# Editing a minibinder against a Chloroflexota VOC family protein

How does a small protein hold a surface where charged and nonpolar groups lie side by side? This site, on a VOC family protein from Chloroflexota, mixes arginines, a glutamate, small nonpolar side chains and exposed backbone. Any polar group that a binder covers gives up water and needs a partner in return.

Target sequence: MNHLRGLTIATINMRQMVRFYNAVFDARLKATASIGGQQFYGGAIGALELTLCPNEIAGVAAQQNRQQLRFEVSDIERVMGRGLACHGSEVNPIDEYAGAKVASLADPDGNTIEFVQLLP

Starting minibinder, 83 residues: GKTFISKGQTVELKKAKSGKVIFTIKDPKHPDYDDVVVVDPKKKEVVLHRITLDGEILPEGFDLSQLKFSKEELIAMAKEFLA

Computed backbone of the complex, before any changes:
């Protein structure tokens, strides 16, 4: 059986991205390795390992994300507020649909993220 | 967004597509965190977040009286910013 071990996100706004992912995902990102004066950060989203990689190392040229995180949350209003407070931007405000609240943010680099709160 | 100094604090305003206004309040006496206030002027709701520079959410245990702005002032400023 295979398991998704981790996710690496390249970033051009490291300070803002660390703040955003810590506030929104409770990622607990901490400085890890440094390569050529470029600082990596490591943490987790739940069981998923998270690495933020400086784009000077990663060399990503994409203008928008090609994968999108979808994150199930217990309090979507609080998560959206935290994202807005930490350099995120609102893509879709909270809407209720089919037994769930759904919303989306862009992180500081413009990567879109969907949030879902299942209703009882 | 607009930025100004009021009552010895730096205040930055930003609007969201939903019509909420985000206040980021930086107090030089407390450089280790920002007080961020999300105001919904339609619902007259105000939510305070105290957030460190690294994104740690500090425990709730303070209220709007710790800010130099009242709830009514924050709502009024949010409405003016959106006008």
């Amino acid at each position: 059986m295979n398991h998704l071990r981790g996710l690496t996100i390249a970033t051009i706004n490291m300070r803002q991205m660390v703040r955003f992912y810590n506030a929104v995902f409770d990622a607990r990102l901490k400085a890890t390795a440094s390569i050529g004066g470029q600082q990596f950060y490591g943490g987790a989203i739940g069981a998923l390992e998270l690495t933020l990689c400086p784009n000077e190392i990663a060399g990503v040229a994409a203008q928008q994300n090609r994968q999108q995180l979808r994150f199930e949350v217990s309090d979507i209003e609080r998560v959206m507020g935290r994202g807005l407070a930490c350099h995120g931007s609102e893509v879709n405000p909270i809407d209720e649909y089919a037994g769930a609240k759904v919303a989306s943010l862009a992180d500081p680099d413009g990567n879109t993220i969907e949030f879902v709160q299942l209703l009882p | 967004g607009k930025t100004f100094i009021s009552k010895g604090q730096t205040v930055e305003l930003k609007k969201a597509k939903s019509g909420k206004v985000i206040f980021t309040i930086k107090d030089p006496k407390h450089p280790d965190y920002d007080d961020v206030v999300v105001v919904d002027p339609k619902k007259k709701e105000v939510v305070l977040h105290r957030i460190t520079l690294d994104g740690e959410i500090l425990p709730e245990g303070f209220d709007l009286s710790q800010l130099k702005f009242s709830k009514e002032e924050l709502i009024a400023m949010a409405k003016e910013f959106l006008a």

All structures here are computer models, and all binding outcomes are predictions from them, not measurements. Each mutant carries one binder edit and is compared with the parent, the best design up to that point.

## Mutant 1: D34→S

Binder D34, in strand 4, forms a salt bridge with target R19. Is predicted binding up, down or flat after D34→S?

Result: Down. Serine still hydrogen-bonds to R19, but a neutral hydroxyl is probably a poorer partner for arginine than a carboxylate. D34 stays.

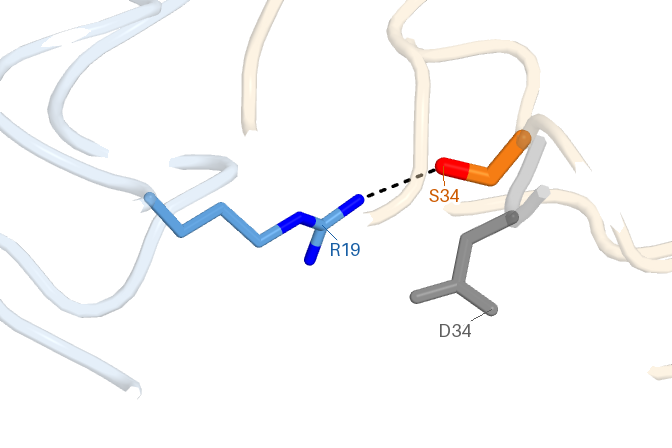
D34→S beside target R19, with the old side chain gray, the new one orange and target residues blue. In every panel, a dashed line is a polar contact in that particular model; only those that persist from model to model count as bonds in the text.

## Mutant 2: I22→Y

Binder I22, in strand 3, rests against target L84. Might the I22→Y mutant be expected to bind more poorly?

Result: Yes, far more poorly. Tyrosine touches target G81 as well as L84, but binder S18 loses its hydrogen bonds to target E90. The bulky ring may push the neighboring loop out of position. I22 stays.

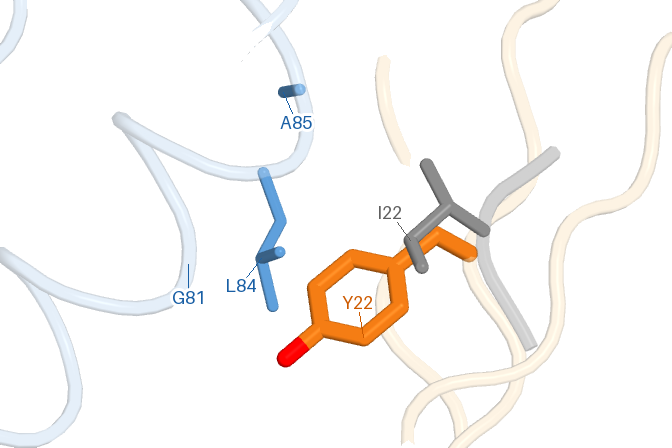
I22→Y with target G81, L84 and A85.

## Mutant 3: E60→Q

Binder E60, in strand 6, has no steady contact with the target. Can E60→Q out-bind the parent in the model?

Result: No, it roughly ties. Glutamine finds no partner either, so the charge seems to matter little in this parent. E60 stays.

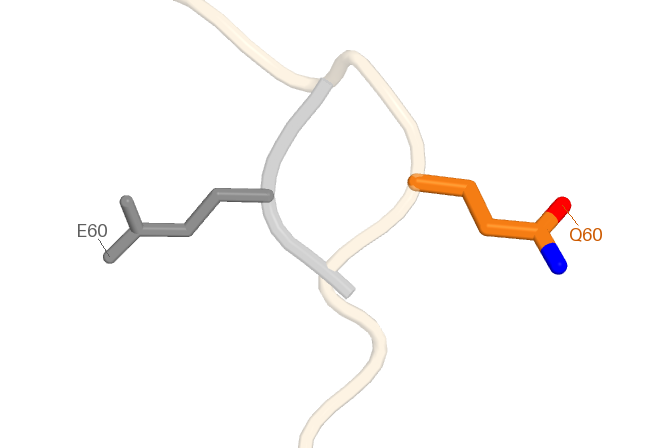
E60→Q, with the old binder laid onto the new pose and no target residue near enough to draw.

## Mutant 4: I51→Y

Binder I51, in strand 5, hydrogen-bonds through its backbone to target R19 and lies against target C86. Does I51→Y send predicted binding up, down or nowhere?

Result: Far down. The mutant has no reliable modeled placement on the target. Tyrosine is plausibly too large for the space between the target's helices. I51 stays.

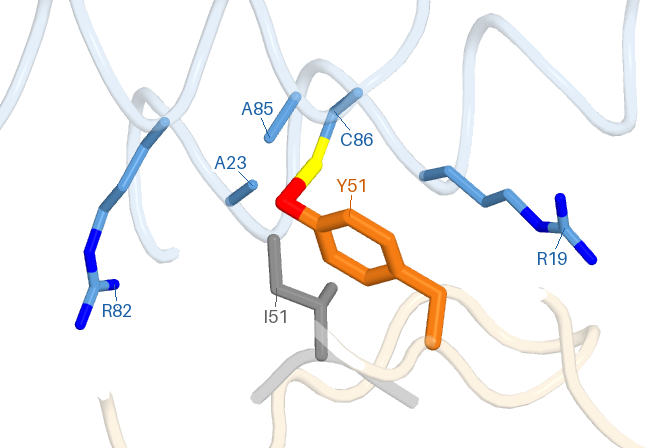
I51→Y among target R19, A23, R82, A85 and C86.

## Mutant 5: T52→Y

Binder T52, next along strand 5, also bonds to target R19 through its backbone. Should we expect poorer binding from T52→Y?

Result: Yes, much poorer. The model cannot place this mutant with confidence. Replacing a small, branched side chain with a ring may disturb the strand that meets R19. T52 stays.

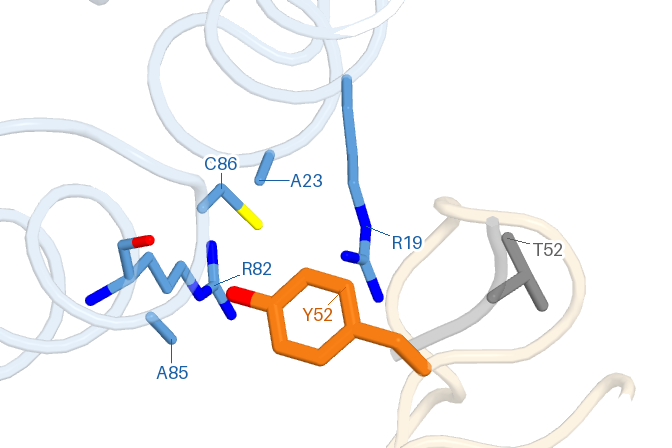
T52→Y laid onto the parent's pose, with target R19, A23, R82, A85 and C86.

## Mutant 6: G61→S

Binder G61, in strand 6, makes no lasting target contact. Can G61→S beat the parent's predicted binding?

Result: Yes, it can. Serine has no steady contact itself, but neighboring binder F62 now lies against target R78. Serine is less flexible than glycine and may steady the strand. This mutant becomes the parent.

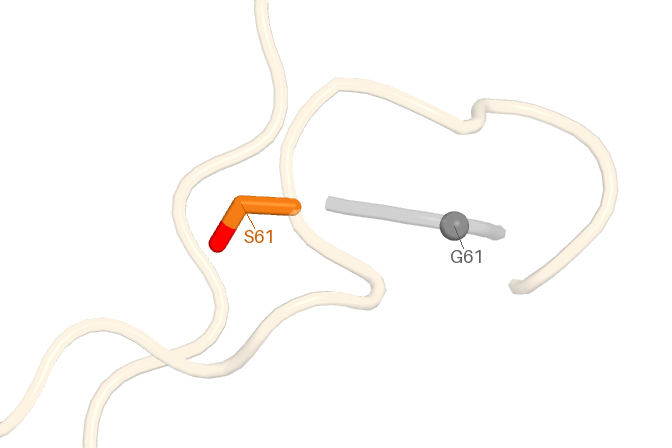
G61→S, with the old binder laid onto the new pose and no target residue within drawing range.

## Mutant 7: V38→L

Binder V38, in strand 4, only grazes target G81. After V38→L, is computed binding up, down or flat?

Result: Flat. Leucine makes fuller contact with G81, while binder A16 loses touch with target E90. The gain and loss may offset each other. V38 stays.

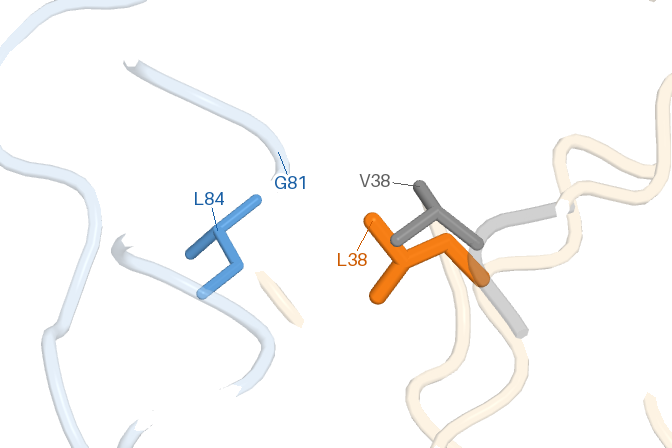
V38→L with target G81 and L84.

## Mutant 8: I57→F

Binder I57, in a loop, leans on target R82. Might I57→F be predicted to weaken binding?

Result: Yes, weaker binding is expected. Phenylalanine keeps R82 and also reaches target A23, so the contacts do not explain the decline. I57 stays.

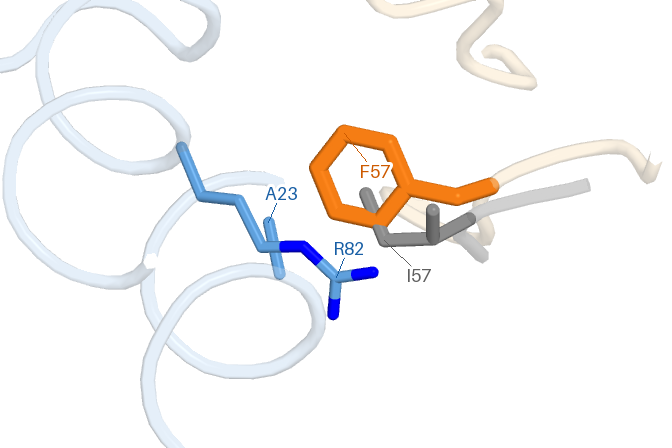
I57→F with target A23 and R82.

## Mutant 9: K44→G

Binder K44, in strand 5, has no steady partner on the target. Is K44→G predicted to out-bind the parent?

Result: No, they are about level. Glycine makes no contact either, and the position seems too remote to matter much. K44 stays.

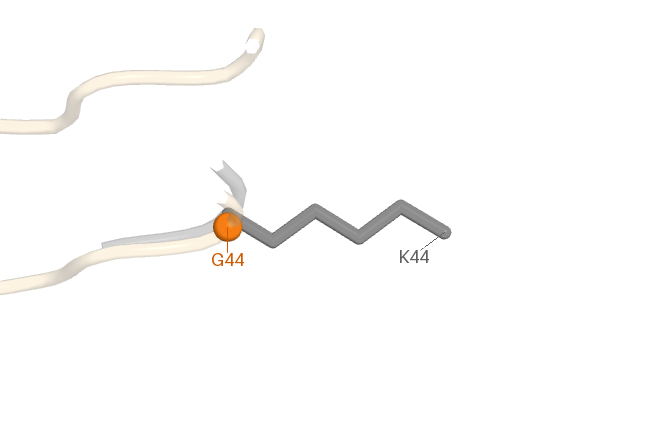
K44→G, with no target residue near enough to draw.

## Mutant 10: T52→S

Binder T52 meets target R19 through a backbone hydrogen bond. Up, down or flat: where does predicted binding go after T52→S?

Result: Far down. The backbone bond survives, though binder A16 loses contact with target E90. Serine and tyrosine both lack threonine's branching at the beta carbon, which favors strands, so their shared decline may reflect the binder's own shape. T52 stays.

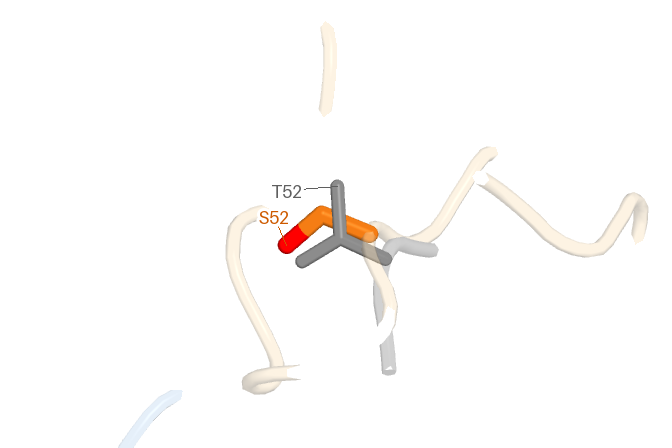
T52→S, with no target residue within drawing range.

## Mutant 11: K17→N

Binder K17, in a loop, hydrogen-bonds to target E90 through its backbone. Would K17→N be expected to bind more poorly?

Result: Yes, by a wide margin. Asparagine touches E90 and bonds to that residue's backbone, but the original bond goes, as does binder A16's contact with E90. The loop probably settles into a less favorable arrangement. K17 stays.

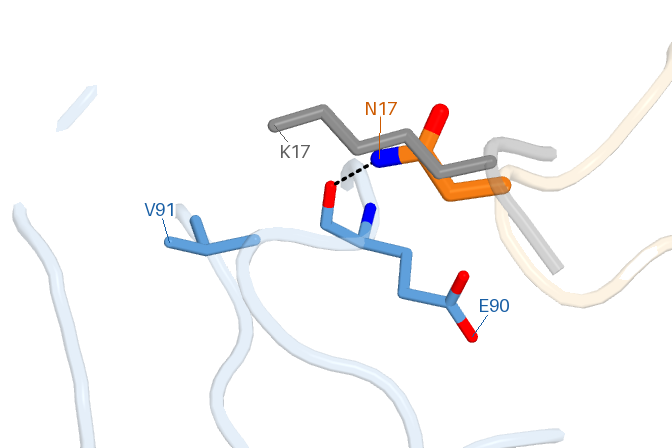
K17→N with target E90 and V91.

## Mutant 12: V38→A

Binder V38 just brushes target G81. Can V38→A out-bind the parent in the prediction?

Result: No, it falls far short. Alanine has no steady target contact, and target E90 loses both binder A16's touch and the hydrogen bond from binder S18's side chain. Since leucine is tolerated, the position seems to need nonpolar bulk, perhaps to support the surrounding structure. V38 stays.

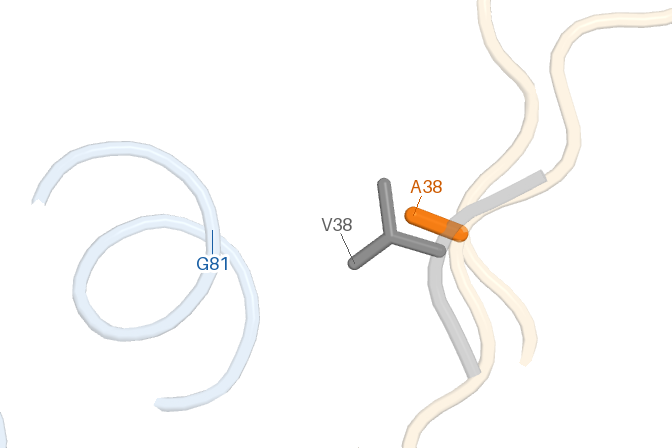
V38→A with target G81.

## Mutant 13: S18→H

Binder S18, in a loop, hydrogen-bonds to target E90 with both backbone and side chain. Is modeled binding up, down or flat after S18→H?

Result: Sharply down. Histidine bonds to E90, and binder K17 gains a bond to E90's backbone, but position 18's backbone bond and binder A16's contact disappear. Serine's small size probably lets backbone and hydroxyl reach the glutamate together. S18 stays.

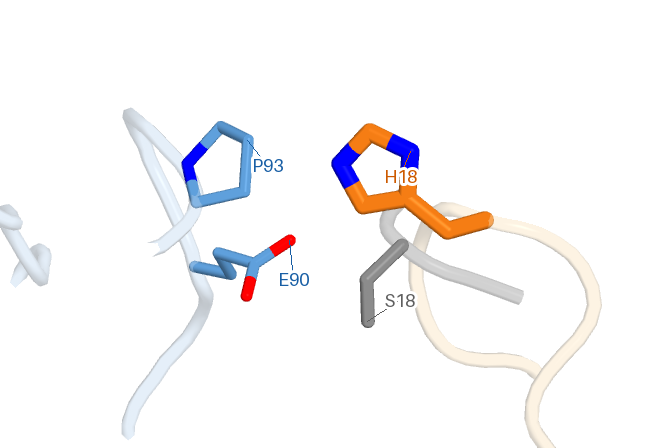
S18→H with target E90 and P93.

## Mutant 14: K14→R

Binder K14, in strand 2, bonds to the backbone of target L84 in the starting design but has no steady contact in this parent. Might K14→R be expected to bind more poorly?

Result: No, it should bind better. Arginine hydrogen-bonds to the backbone of target L84 and G88. Its broad guanidinium group likely spans carbonyls at the helix end more readily than lysine's amine can. This mutant becomes the parent.

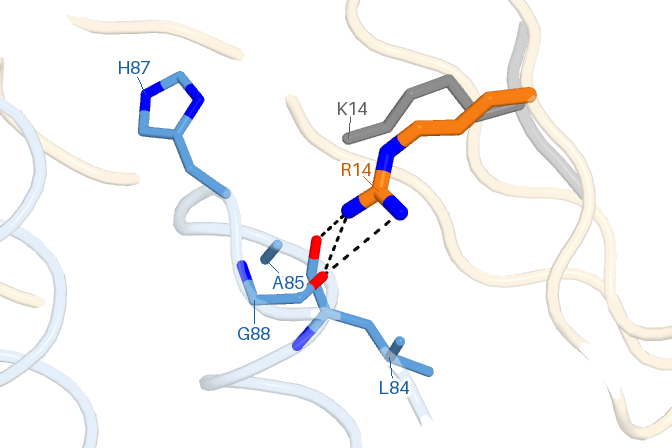
K14→R with target L84, A85, H87 and G88.

## Mutant 15: P59→Y

Binder P59, in strand 6, makes no sustained target contact. Can P59→Y improve on the parent's computed binding?

Result: Yes, it can. Tyrosine has no steady contact, but binder E60 now lies against target R78 and forms a salt bridge with it. Binder I22 regains target L84, while binder I51 loses contact with target A85. Removing proline's constraint may let the strand bring E60 into range. This mutant becomes the parent.

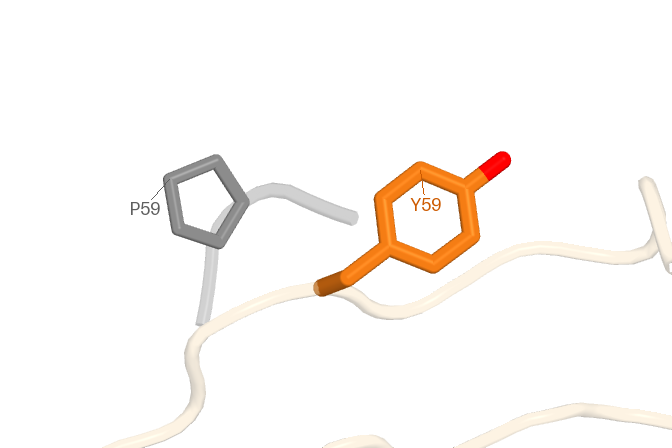
P59→Y, with no target residue near enough to draw.

## Mutant 16: H49→E

Binder H49, in strand 5, sits against target G81, R82 and A85. Does predicted binding rise, fall or hold after H49→E?

Result: It holds about level. Glutamate forms salt bridges with target R78 and R82, and the binder shifts. Binder R14 trades its hydrogen bonds for simple contact with target L84, binder A16 moves from target E90 to I94, and binder K17 meets target D95. The new charge pairs apparently just offset the losses. H49 stays.

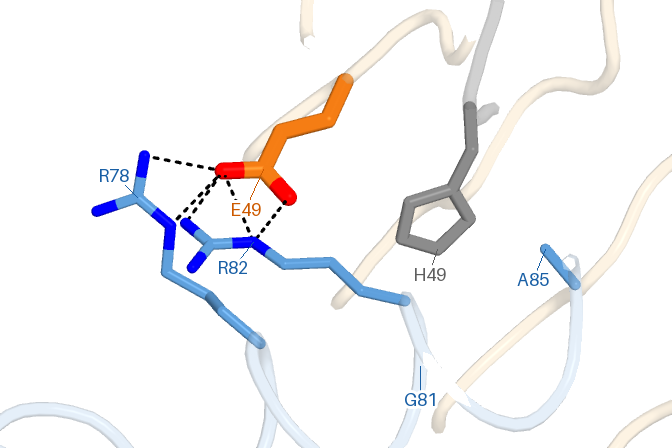
H49→E with target R78, G81, R82 and A85.

## Mutant 17: G55→M

Binder G55, in a loop, shares a backbone-to-backbone hydrogen bond with target A23. Is poorer binding predicted for G55→M?

Result: Yes, it is. Methionine touches target V18, and the A23 bond goes. Binder L53 gains a backbone bond to target R15, and binder I51 touches target R19 and A85. However, R19 loses its D34 salt bridge and I51 backbone bond, and binder H49 leaves target G81. Glycine probably permits a close approach that methionine disrupts. G55 stays.

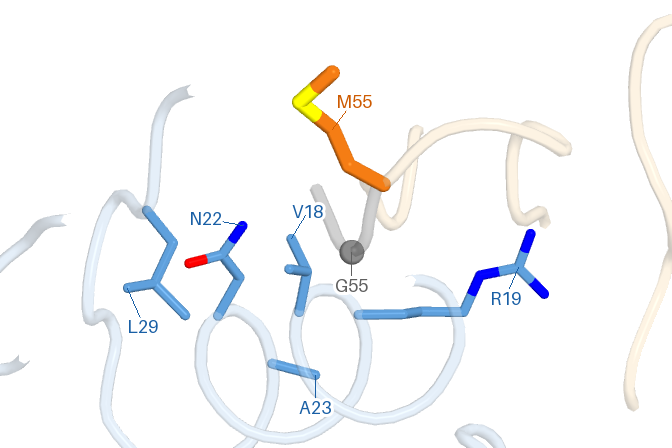
G55→M with target V18, R19, N22, A23 and L29.

## The final design: K14→R + P59→Y + G61→S

The best design carries these three edits and is predicted to bind far better than the start, with a confidently modeled interface.

Final sequence: GKTFISKGQTVELRKAKSGKVIFTIKDPKHPDYDDVVVVDPKKKEVVLHRITLDGEILYESFDLSQLKFSKEELIAMAKEFLA

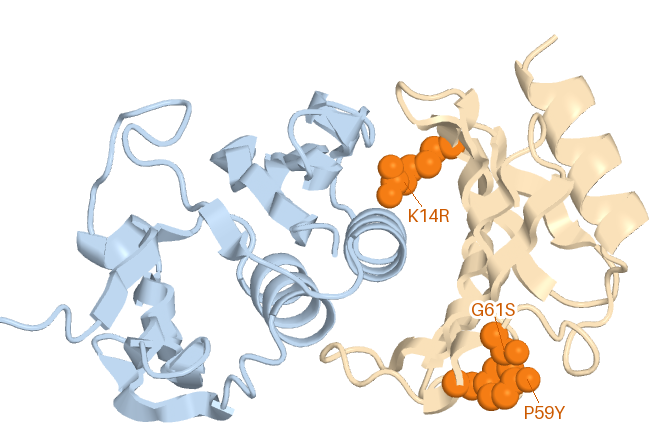
The final complex, with the target pale blue, the binder pale orange and the changed side chains as orange spheres.

## What does this target want from a binder?

The predictions favor close polar pairing at both ends of the site. Target R19 takes a carboxylate from binder D34 and backbone bonds from I51 and T52, while the backbones of binder D54 and G55 meet target N22 and A23. At the other end, binder A16, K17 and S18 hold target E90, with serine's small hydroxyl preferred to histidine. Arginine at binder position 14 suits the exposed backbone of target L84 and G88.

Between these ends, the models favor moderate nonpolar side chains: binder I22 against target L84, V36 against A85, I51 against C86 and I57 against R82. Binder position 38 accepts valine or leucine, and H49 covers target G81, R82 and A85. In the final model, binder E60 forms salt bridges with target R78 and R82, probably helped indirectly by Y59 and S61.

The predictions argue against aromatic rings at binder positions 22, 51, 52 and 57, against trimming V38 or T52, and against disturbing G55 or the loop at K17 and S18. An added contact is no guarantee of better predicted binding, especially when it costs existing bonds to target R19 or E90.